The target is a LytTR family transcriptional regulator from Sphingobacteriaceae, or perhaps one domain of it.

Target sequence: MQQLILNSKHVLVFEPSGSKIRIVVLEEGIESVCRKETLKNLKRFLTSKETKIFKGRLQLHKVNDAVEIIVKDKPIAIISTASLEKILNNLQ

Starting nanobody, its residues numbered in order along the chain: EVQLVESGGGLVQAGGSLRLSCAASGSSFTISLAGWYRQAPGKQRVVVASITLDGTAVYSNSVKGRFTISRDNAKNTVYLQMNSLKPEDTAVYYCWLYTSSRRSYWGQGTQVTVSS

The two are predicted to dock like this:
Amino acid sequence: MQQLILNSKHVLVFEPSGSKIRIVVLEEGIESVCRKETLKNLKRFLTSKETKIFKGRLQLHKVNDAVEIIVKDKPIAIISTASLEKILNNLQ
Amino acid sequence: EVQLVESGGGLVQAGGSLRLSCAASGSSFTISLAGWYRQAPGKQRVVVASITLDGTAVYSNSVKGRFTISRDNAKNTVYLQMNSLKPEDTAVYYCWLYTSSRRSYWGQGTQVTVSS
């Protein structure tokens, strides 16, 4: 399991869930949105030409060397691509 | 089904230290994340620190280098060591747990007051 404090209200969590990773945004300690995805596809997103992943309440958008976190159509935080890559490498 | 007992709050002079404890009890639970939040008078409750089951910790920028979160999995207890305390650290501190069943639990809060 890996985590990142996004801001004063939000924590991003990556928890193993069978063959996938459960990506959770906690808002004030309560799950707001989640999405399951394979570690392989998450890593491929970082190196691919695609700028967006997921279609729903949780989305990740690449902007330059950063990843914007979109919750319920609102950008709530931006993290560096390097920070996300470090998290994904620690999930192996 | 999970009960949290907080301790260690109080009054301390600036530059001082306090250690908060949060003991979790109940049946059939596993702590996935544990953390501390705080709420200053008239402000929103904000995250201070969070720790995973395997002991990996993250901190808010305002407390990095001064506060240390730790856990004792055998005792189901979470600690917050607060060093170099400042008046702006004055708040009610809440223990928070997130279980493997995806449920959150909150402590009642403990007052920390830092005088100048």

The structures and binding effects described here, reasonable as they may look, are all computed, and none has been measured.

## Trial 1: position 50

What happens with isoleucine in place of Ser50, in the nanobody's second CDR loop? The mutation is predicted to improve binding, so it is carried forward and this design becomes the incumbent. Ser50 starts out hydrogen-bonded to the target's Gln3 through both its backbone and its side chain. Ile50 gives up both bonds and packs against the target's Val11 instead, while the nanobody's Thr52 loses its packing on Gln3. The likely reason is that an oily side chain suits an oily neighbor such as Val11, and that this outweighs the lost polar contacts.

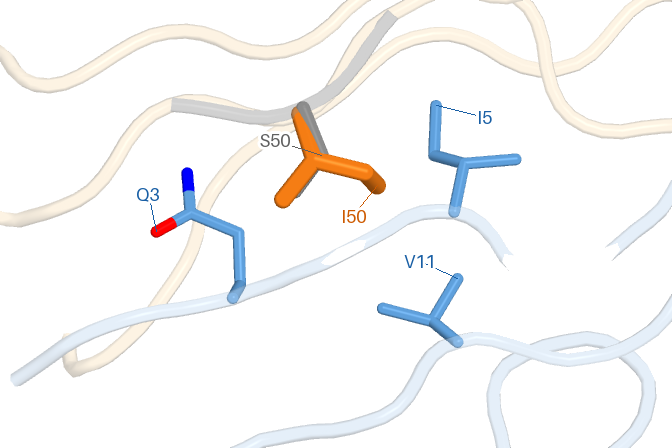
Isoleucine (orange) in place of Ser50 (gray), with the target's Gln3, Ile5 and Val11 in blue. Each close-up shows one of several predicted models, with close polar atoms joined by dashes; the text follows the consensus of the predictions, so the two can differ.

## Trial 2: position 104

Ser104 lies in the third CDR loop. How does the nanobody fare with glycine in its place? It is expected to be a weaker binder, and the incumbent stays. The side chain of Ser104 hydrogen-bonds to the backbone of the target's Gly29. Glycine has no side chain to offer, and Gly104 keeps no steady contact with the target. The nanobody's Tyr37, a framework residue, also loses its own hydrogen bond to the Gly29 backbone. The missing hydroxyl group probably accounts for at least part of the decline.

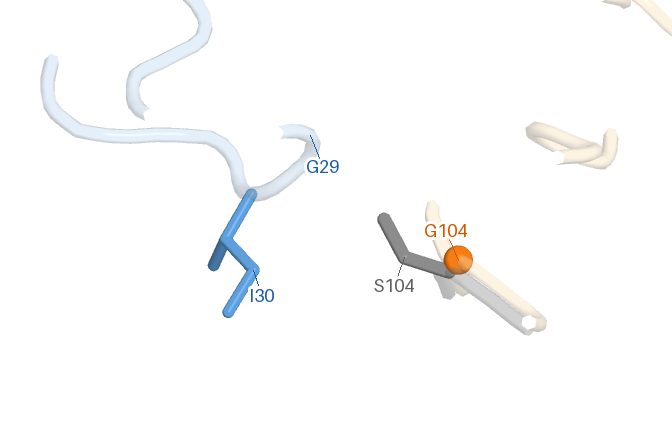
Glycine in place of Ser104, with the target's Gly29 and Ile30.

## Trial 3: position 33

Leu33, in the first CDR loop, packs on the target's Met1 and Val13. Would phenylalanine in place of Leu33, also oily but larger and aromatic, do the same job? The mutation is predicted to impair binding severely, and the incumbent is kept. The model cannot settle on a reliable placement for this variant, so there are no new contacts to compare with the old ones. Perhaps the bulkier ring is poorly accommodated where leucine fits, but that remains a guess.

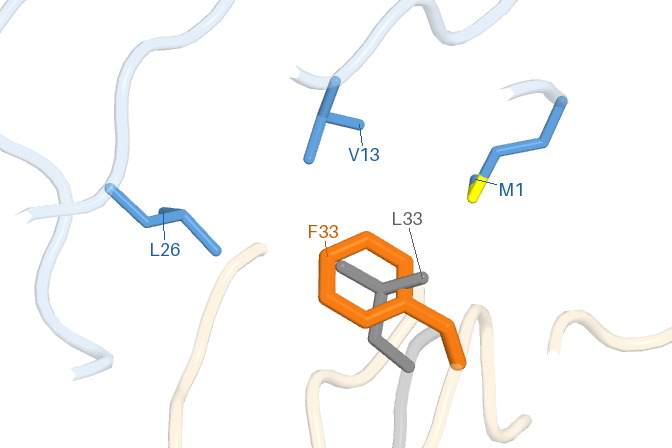
Phenylalanine in place of Leu33, with the target's Met1, Val13 and Leu26.

## Trial 4: position 52

Can a ring help at the tip of the second CDR loop, with histidine in place of Thr52? The model says no: this is expected to be a weaker binder, and the incumbent is unchanged. Thr52 packs on the target's Met1, and so does His52. Elsewhere, the nanobody's Leu33 loses its packing on Val13, and Arg102 no longer sits close to the target's Lys36, whose charge is like its own. These shifts don't clearly explain the result.

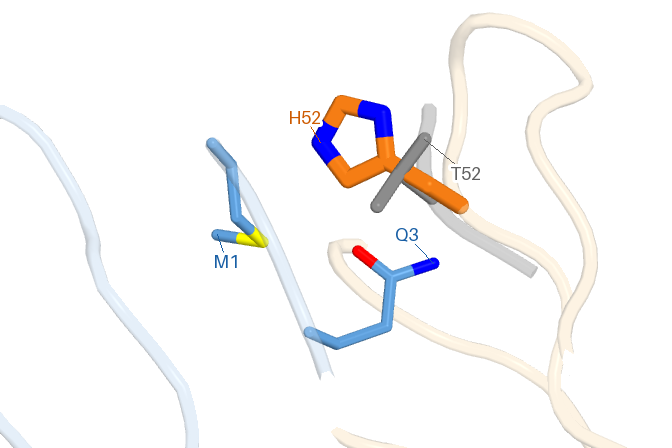
Histidine in place of Thr52, with the target's Met1 and Gln3.

## Trial 5: position 98

What if one ring replaces another in the third CDR loop, with histidine in place of Tyr98? Binding is predicted to be impaired, and by a large margin, so the mutation is dropped. In the incumbent, Tyr98 packs on the target's Leu26 and hydrogen-bonds to Glu31. For His98 the model gives no dependable placement, so its contacts can't be read. One plausible reason is that histidine's smaller, more polar ring has less to offer Leu26.

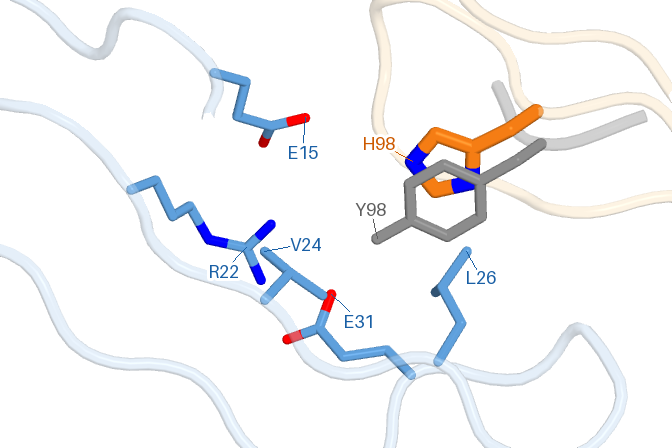
Histidine in place of Tyr98, with the target's Glu15, Arg22, Val24, Leu26 and Glu31.

## Trial 6: position 102

Arg102, in the third CDR loop, sits close to two target residues of the same positive charge, Arg22 and Lys36. Does threonine in place of Arg102 relieve a problem or create one? The variant is expected to be a weaker binder, and the incumbent holds. Besides its awkward charge, Arg102 packs on Arg22. Thr102 makes only slight contact with Arg22 and Glu31, although the nanobody's Tyr37 gains packing on Gly29. The shorter side chain probably gives up more in contact with Arg22 than it gains by removing the like charge.

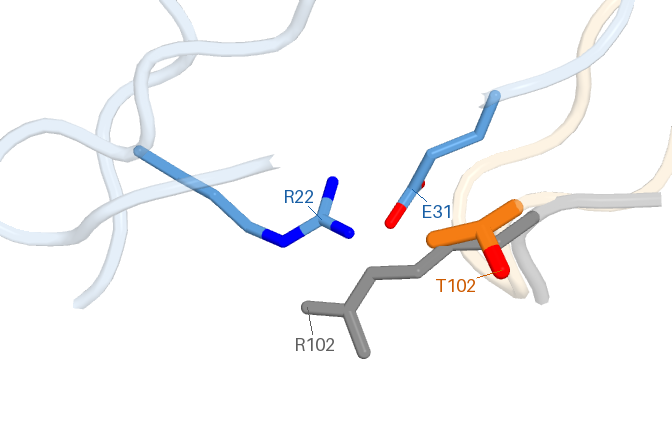
Threonine in place of Arg102, with the target's Arg22 and Glu31.

## Trial 7: position 58

Val58, at the far end of the second CDR loop, packs on the target's Gln3 and Ile5. What does a small polar residue do there, with serine in place of Val58? It is predicted to improve binding, and the design with Ser58 becomes the incumbent. Ser58 still packs on Ile5, but now meets Gln3 with a side-chain hydrogen bond. The nanobody's Ile50 also gains packing on Gln3, while Thr56 loses a backbone hydrogen bond to that same residue. A hydroxyl group is probably a better match than a plain oily side chain for the polar end of Gln3.

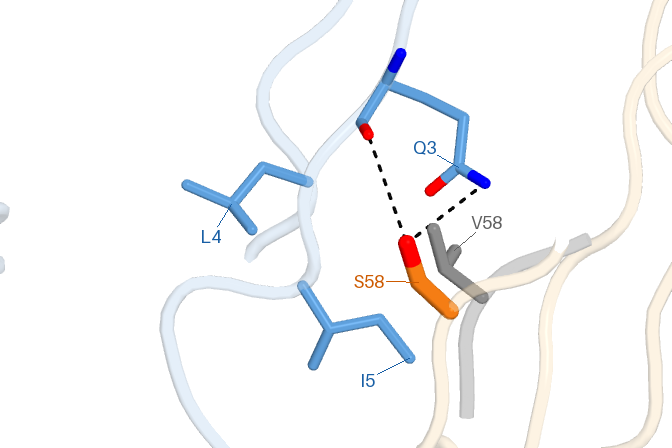
Serine in place of Val58, with the target's Gln3, Leu4 and Ile5.

## Trial 8: position 96

Trp96, in the third CDR loop, packs on the target's Leu26 and Gly29 and hydrogen-bonds to the Gly29 backbone. Is the hydrogen bond enough, or does the size of the ring count too, when histidine stands in place of Trp96? Binding is predicted to be impaired, and the mutation goes no further. His96 keeps both the hydrogen bond and the packing on Gly29, but its contact with Leu26 is gone. Elsewhere, Thr52 gains packing on Met1 and Gln3, and Leu33 loses Val13. The size of the ring does seem to count, since a smaller, more polar one leaves Leu26 uncovered.

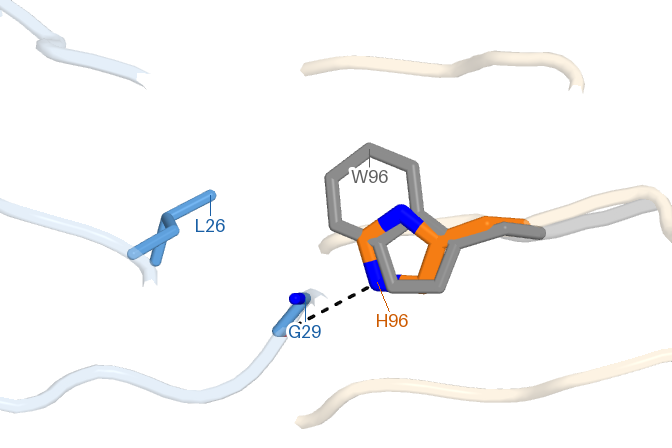
Histidine in place of Trp96, with the target's Leu26 and Gly29.

## Trial 9: position 98 again

Histidine has already been tried at this position. What about a larger ring, with tryptophan in place of Tyr98? This variant is expected to be a stronger binder, and it becomes the incumbent. Tyr98 packs on the target's Leu26, while Trp98 packs on both Leu26 and Val24. The nanobody's Thr52 also gains packing on Met1. The broad, mostly oily ring probably suits this oily pair of target residues.

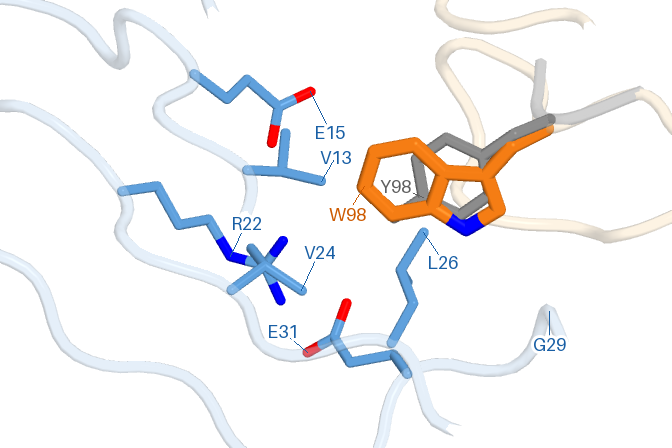
Tryptophan in place of Tyr98, with the target's Val13, Glu15, Arg22, Val24, Leu26, Gly29 and Glu31.

## Trial 10: positions 50 and 104

Now two mutations arrive together: threonine in place of Ile50 and proline in place of Ser104. Where does the pair leave the nanobody? Predicted binding is about the same, so the incumbent stays. Thr50 keeps the backbone hydrogen bond to the target's Gln3 and the packing on Ile5, and swaps its packing on Gln3 for a side-chain hydrogen bond. Pro104 loses the hydrogen bond to the Gly29 backbone and only grazes Gly29 and Ile30. Around them, Val47 gains packing on Val11, Leu33 loses Val13, and Ser58 trades its hydrogen bonds to Gln3 for one to the backbone of Ile5. Gains and losses may cancel out, but the pair can't show what either mutation does alone.

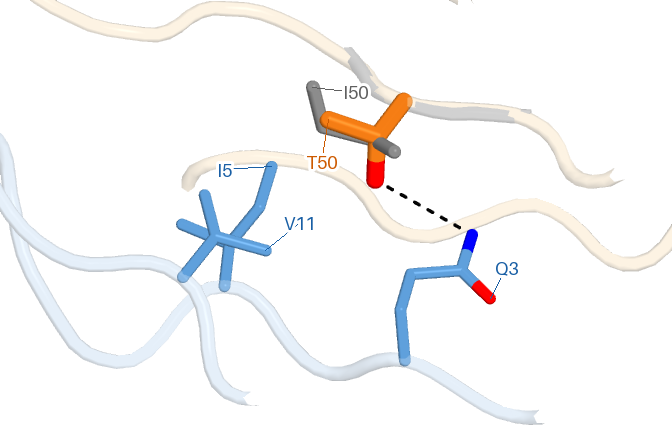
Threonine in place of Ile50, with the target's Gln3, Ile5 and Val11.

## Trial 11: positions 33 and 104

Can large aromatic side chains serve at both places, with tryptophan in place of Leu33 and tyrosine in place of Ser104? The double variant is predicted to impair binding severely, and the incumbent remains. Leu33 had packed on the target's Met1 and Val13, and Ser104 had bonded to the Gly29 backbone. Neither newcomer has a trustworthy placement, so the contacts can't explain the drop. Phenylalanine at position 33 fared just as badly by itself, which fits the idea that bulk is unwelcome there, but the share due to Tyr104 is unknown.

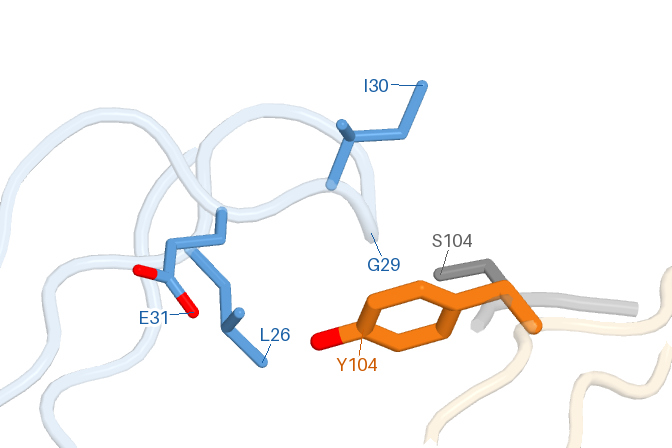
Tyrosine in place of Ser104, laid onto the earlier design's pose, with the target's Leu26, Gly29, Ile30 and Glu31.

## Trial 12: position 56

Thr56, in the second CDR loop, makes only slight contact with the target's Gln3. Does tyrosine in place of Thr56 reach far enough to matter? Apparently not: predicted binding is essentially unchanged, and the incumbent is kept. Tyr56 touches Gln2 as well as Gln3, but lightly, and Ser58 loses its hydrogen bond to the Gln3 backbone. Added size seems to bring little when the side chain finds no firm partner.

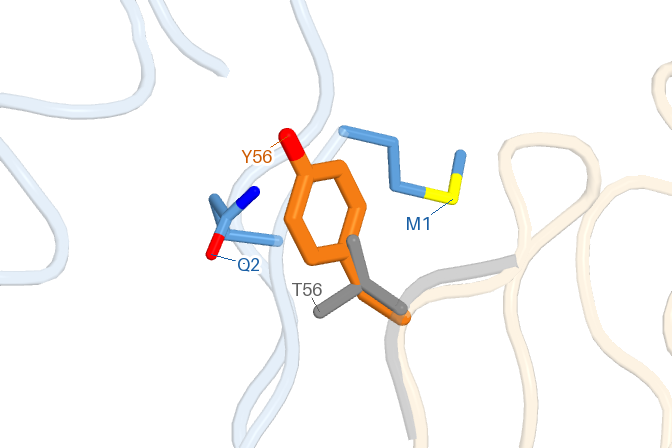
Tyrosine in place of Thr56, with the target's Met1 and Gln2.

## Trial 13: positions 52 and 53

What do two polar side chains do side by side in the second CDR loop, with asparagine in place of Thr52 and lysine in place of Leu53? Together they are predicted to improve binding, and both are carried into a new incumbent. Thr52 had packed on the target's Met1, and Leu53 had no steady contact. Asn52 packs on Met1 and Gln3 and hydrogen-bonds to the Met1 backbone and to Gln3, while Lys53 packs on Met1. The neighboring Asp54 gains a hydrogen bond to the Met1 backbone. There are costs too: Leu33 loses Val13, and Ile50 loses its backbone hydrogen bond to Gln3 and its packing on Ile5. Asparagine's polar amide is a natural partner for Gln3, but the two mutations share the credit.

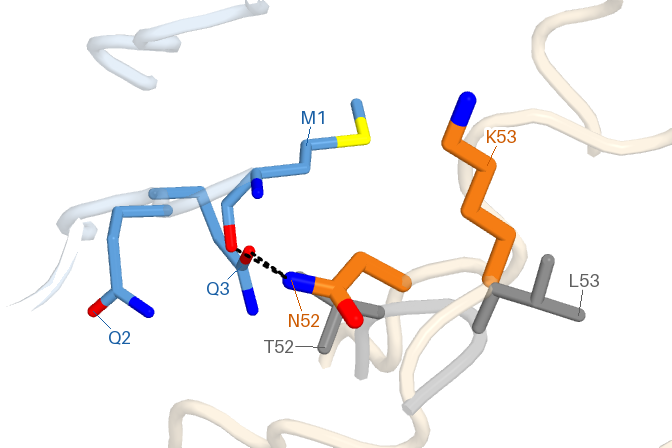
Asparagine in place of Thr52 and lysine in place of Leu53, with the target's Met1, Gln2 and Gln3.

## Trial 14: positions 98 and 104

Is any oily side chain good enough in the third CDR loop, with phenylalanine in place of Trp98 and isoleucine in place of Ser104? This pair is expected to be a much weaker binder, and the incumbent stands. Trp98 had packed on the target's Val24 and Leu26, whereas Phe98 only brushes Glu15. Ile104 loses the hydrogen bond to the Gly29 backbone and lightly touches Gly29, Ile30 and Glu31. Tyr37 gains packing on Glu28 and Gly29, but Lys53 and Asp54 lose their contacts with Met1, and Ile50 exchanges Val11 for Ile5. The loss of both main contacts probably matters, though the blame can't be divided.

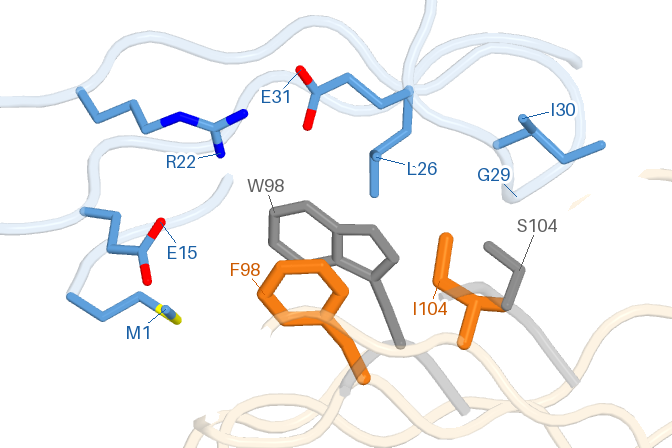
Phenylalanine in place of Trp98 and isoleucine in place of Ser104, with the target's Met1, Glu15, Arg22, Leu26, Gly29, Ile30 and Glu31.

## Trial 15: positions 51 and 102

Threonine was too little at position 102. Does a large uncharged side chain do better, with tyrosine in place of Arg102 and, alongside it, valine in place of Ile51? The prediction is a tie, and the incumbent is retained. Arg102 packs on the target's Arg22 despite their like charges. Tyr102 also packs on Arg22 and adds a hydrogen bond to Glu15. Val51, like Ile51, makes only slight contact with Gln3, and Leu33 regains Val13. Keeping the packing on Arg22 may be what spares this variant the decline seen with threonine, but the added contacts bring no predicted gain.

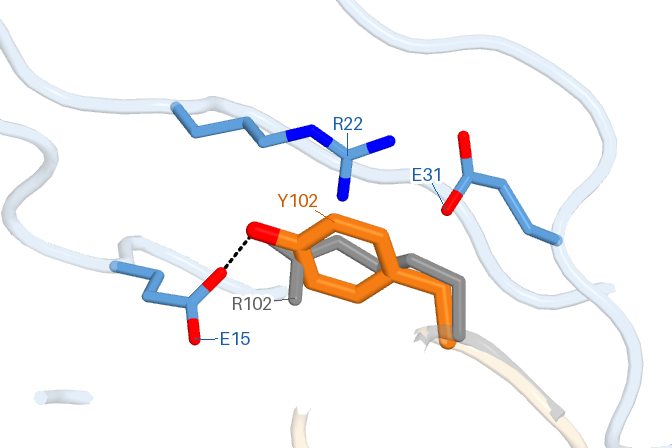
Tyrosine in place of Arg102, with the target's Arg22, Glu15 and Glu31.

## Trial 16: position 56 again

What does proline in place of Thr56 change? Next to nothing: predicted binding stays level, and the incumbent is not replaced. Thr56 makes a backbone hydrogen bond to the target's Gln3, and Pro56 is modelled making one too. Because the contact comes from the backbone, the identity of the side chain may matter little here.

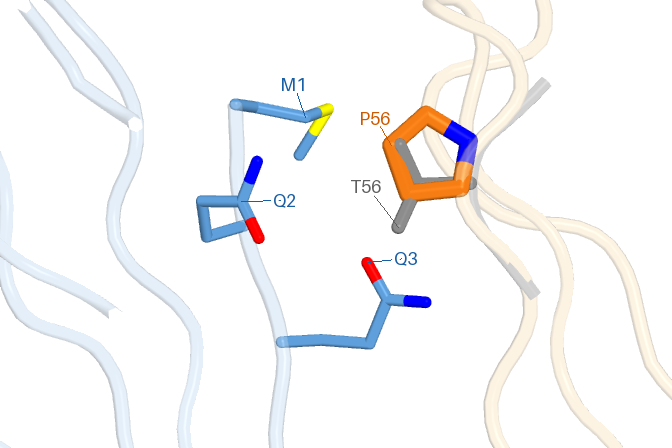
Proline in place of Thr56, with the target's Met1, Gln2 and Gln3.

## The best design

The best design is therefore the one from trial 13, with Ile50, Asn52, Lys53, Ser58 and Trp98. It is predicted to be a much stronger binder than the starting nanobody.

Final nanobody sequence: EVQLVESGGGLVQAGGSLRLSCAASGSSFTISLAGWYRQAPGKQRVVVAIINKDGTASYSNSVKGRFTISRDNAKNTVYLQMNSLKPEDTAVYYCWLWTSSRRSYWGQGTQVTVSS

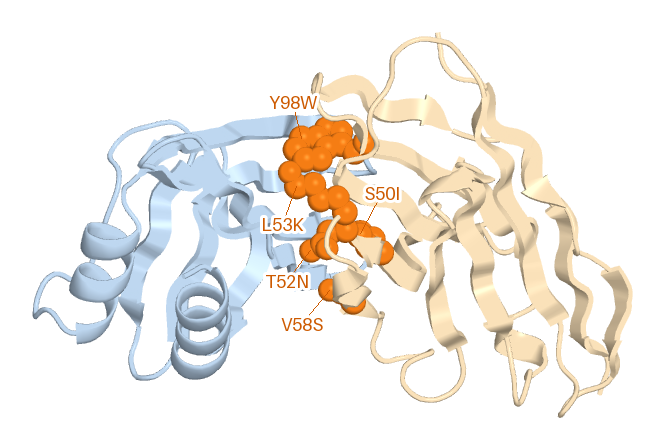
The whole final complex, with the target in pale blue, the nanobody in pale orange and the side chains that differ from the start as orange spheres.

## What this target wants from a binder

The predictions favor matching each part of the target with its own chemistry. Around Met1 and Gln3, they favor polar side chains that can also pack: serine at 58, and asparagine at 52 together with lysine at 53, a pair never tested apart. Isoleucine at 50 suits nearby Val11, though threonine may serve there too, since it held level when paired with another mutation.

Leu26 calls for broad aromatic rings. Tryptophan is favored at 96 and at 98, where it also covers Val24, and histidine is predicted to be a poor substitute at either position. The backbone of Gly29 calls for a small hydrogen-bonding side chain, and Ser104 provides one. Glycine there looks worse, while the larger replacements were only tried in pairs, so their own effects stay open.

At 33, leucine is favored and bulky aromatics look risky, with phenylalanine giving the clearer evidence. At 102, a side chain long enough to pack on Arg22 seems to matter more than avoiding its like charge. Position 56 tolerates change but has offered no predicted gain. The framework residues Tyr37, Val46 and Val47 also touch the target, but no mutation tested them, so the safest course is to leave them alone.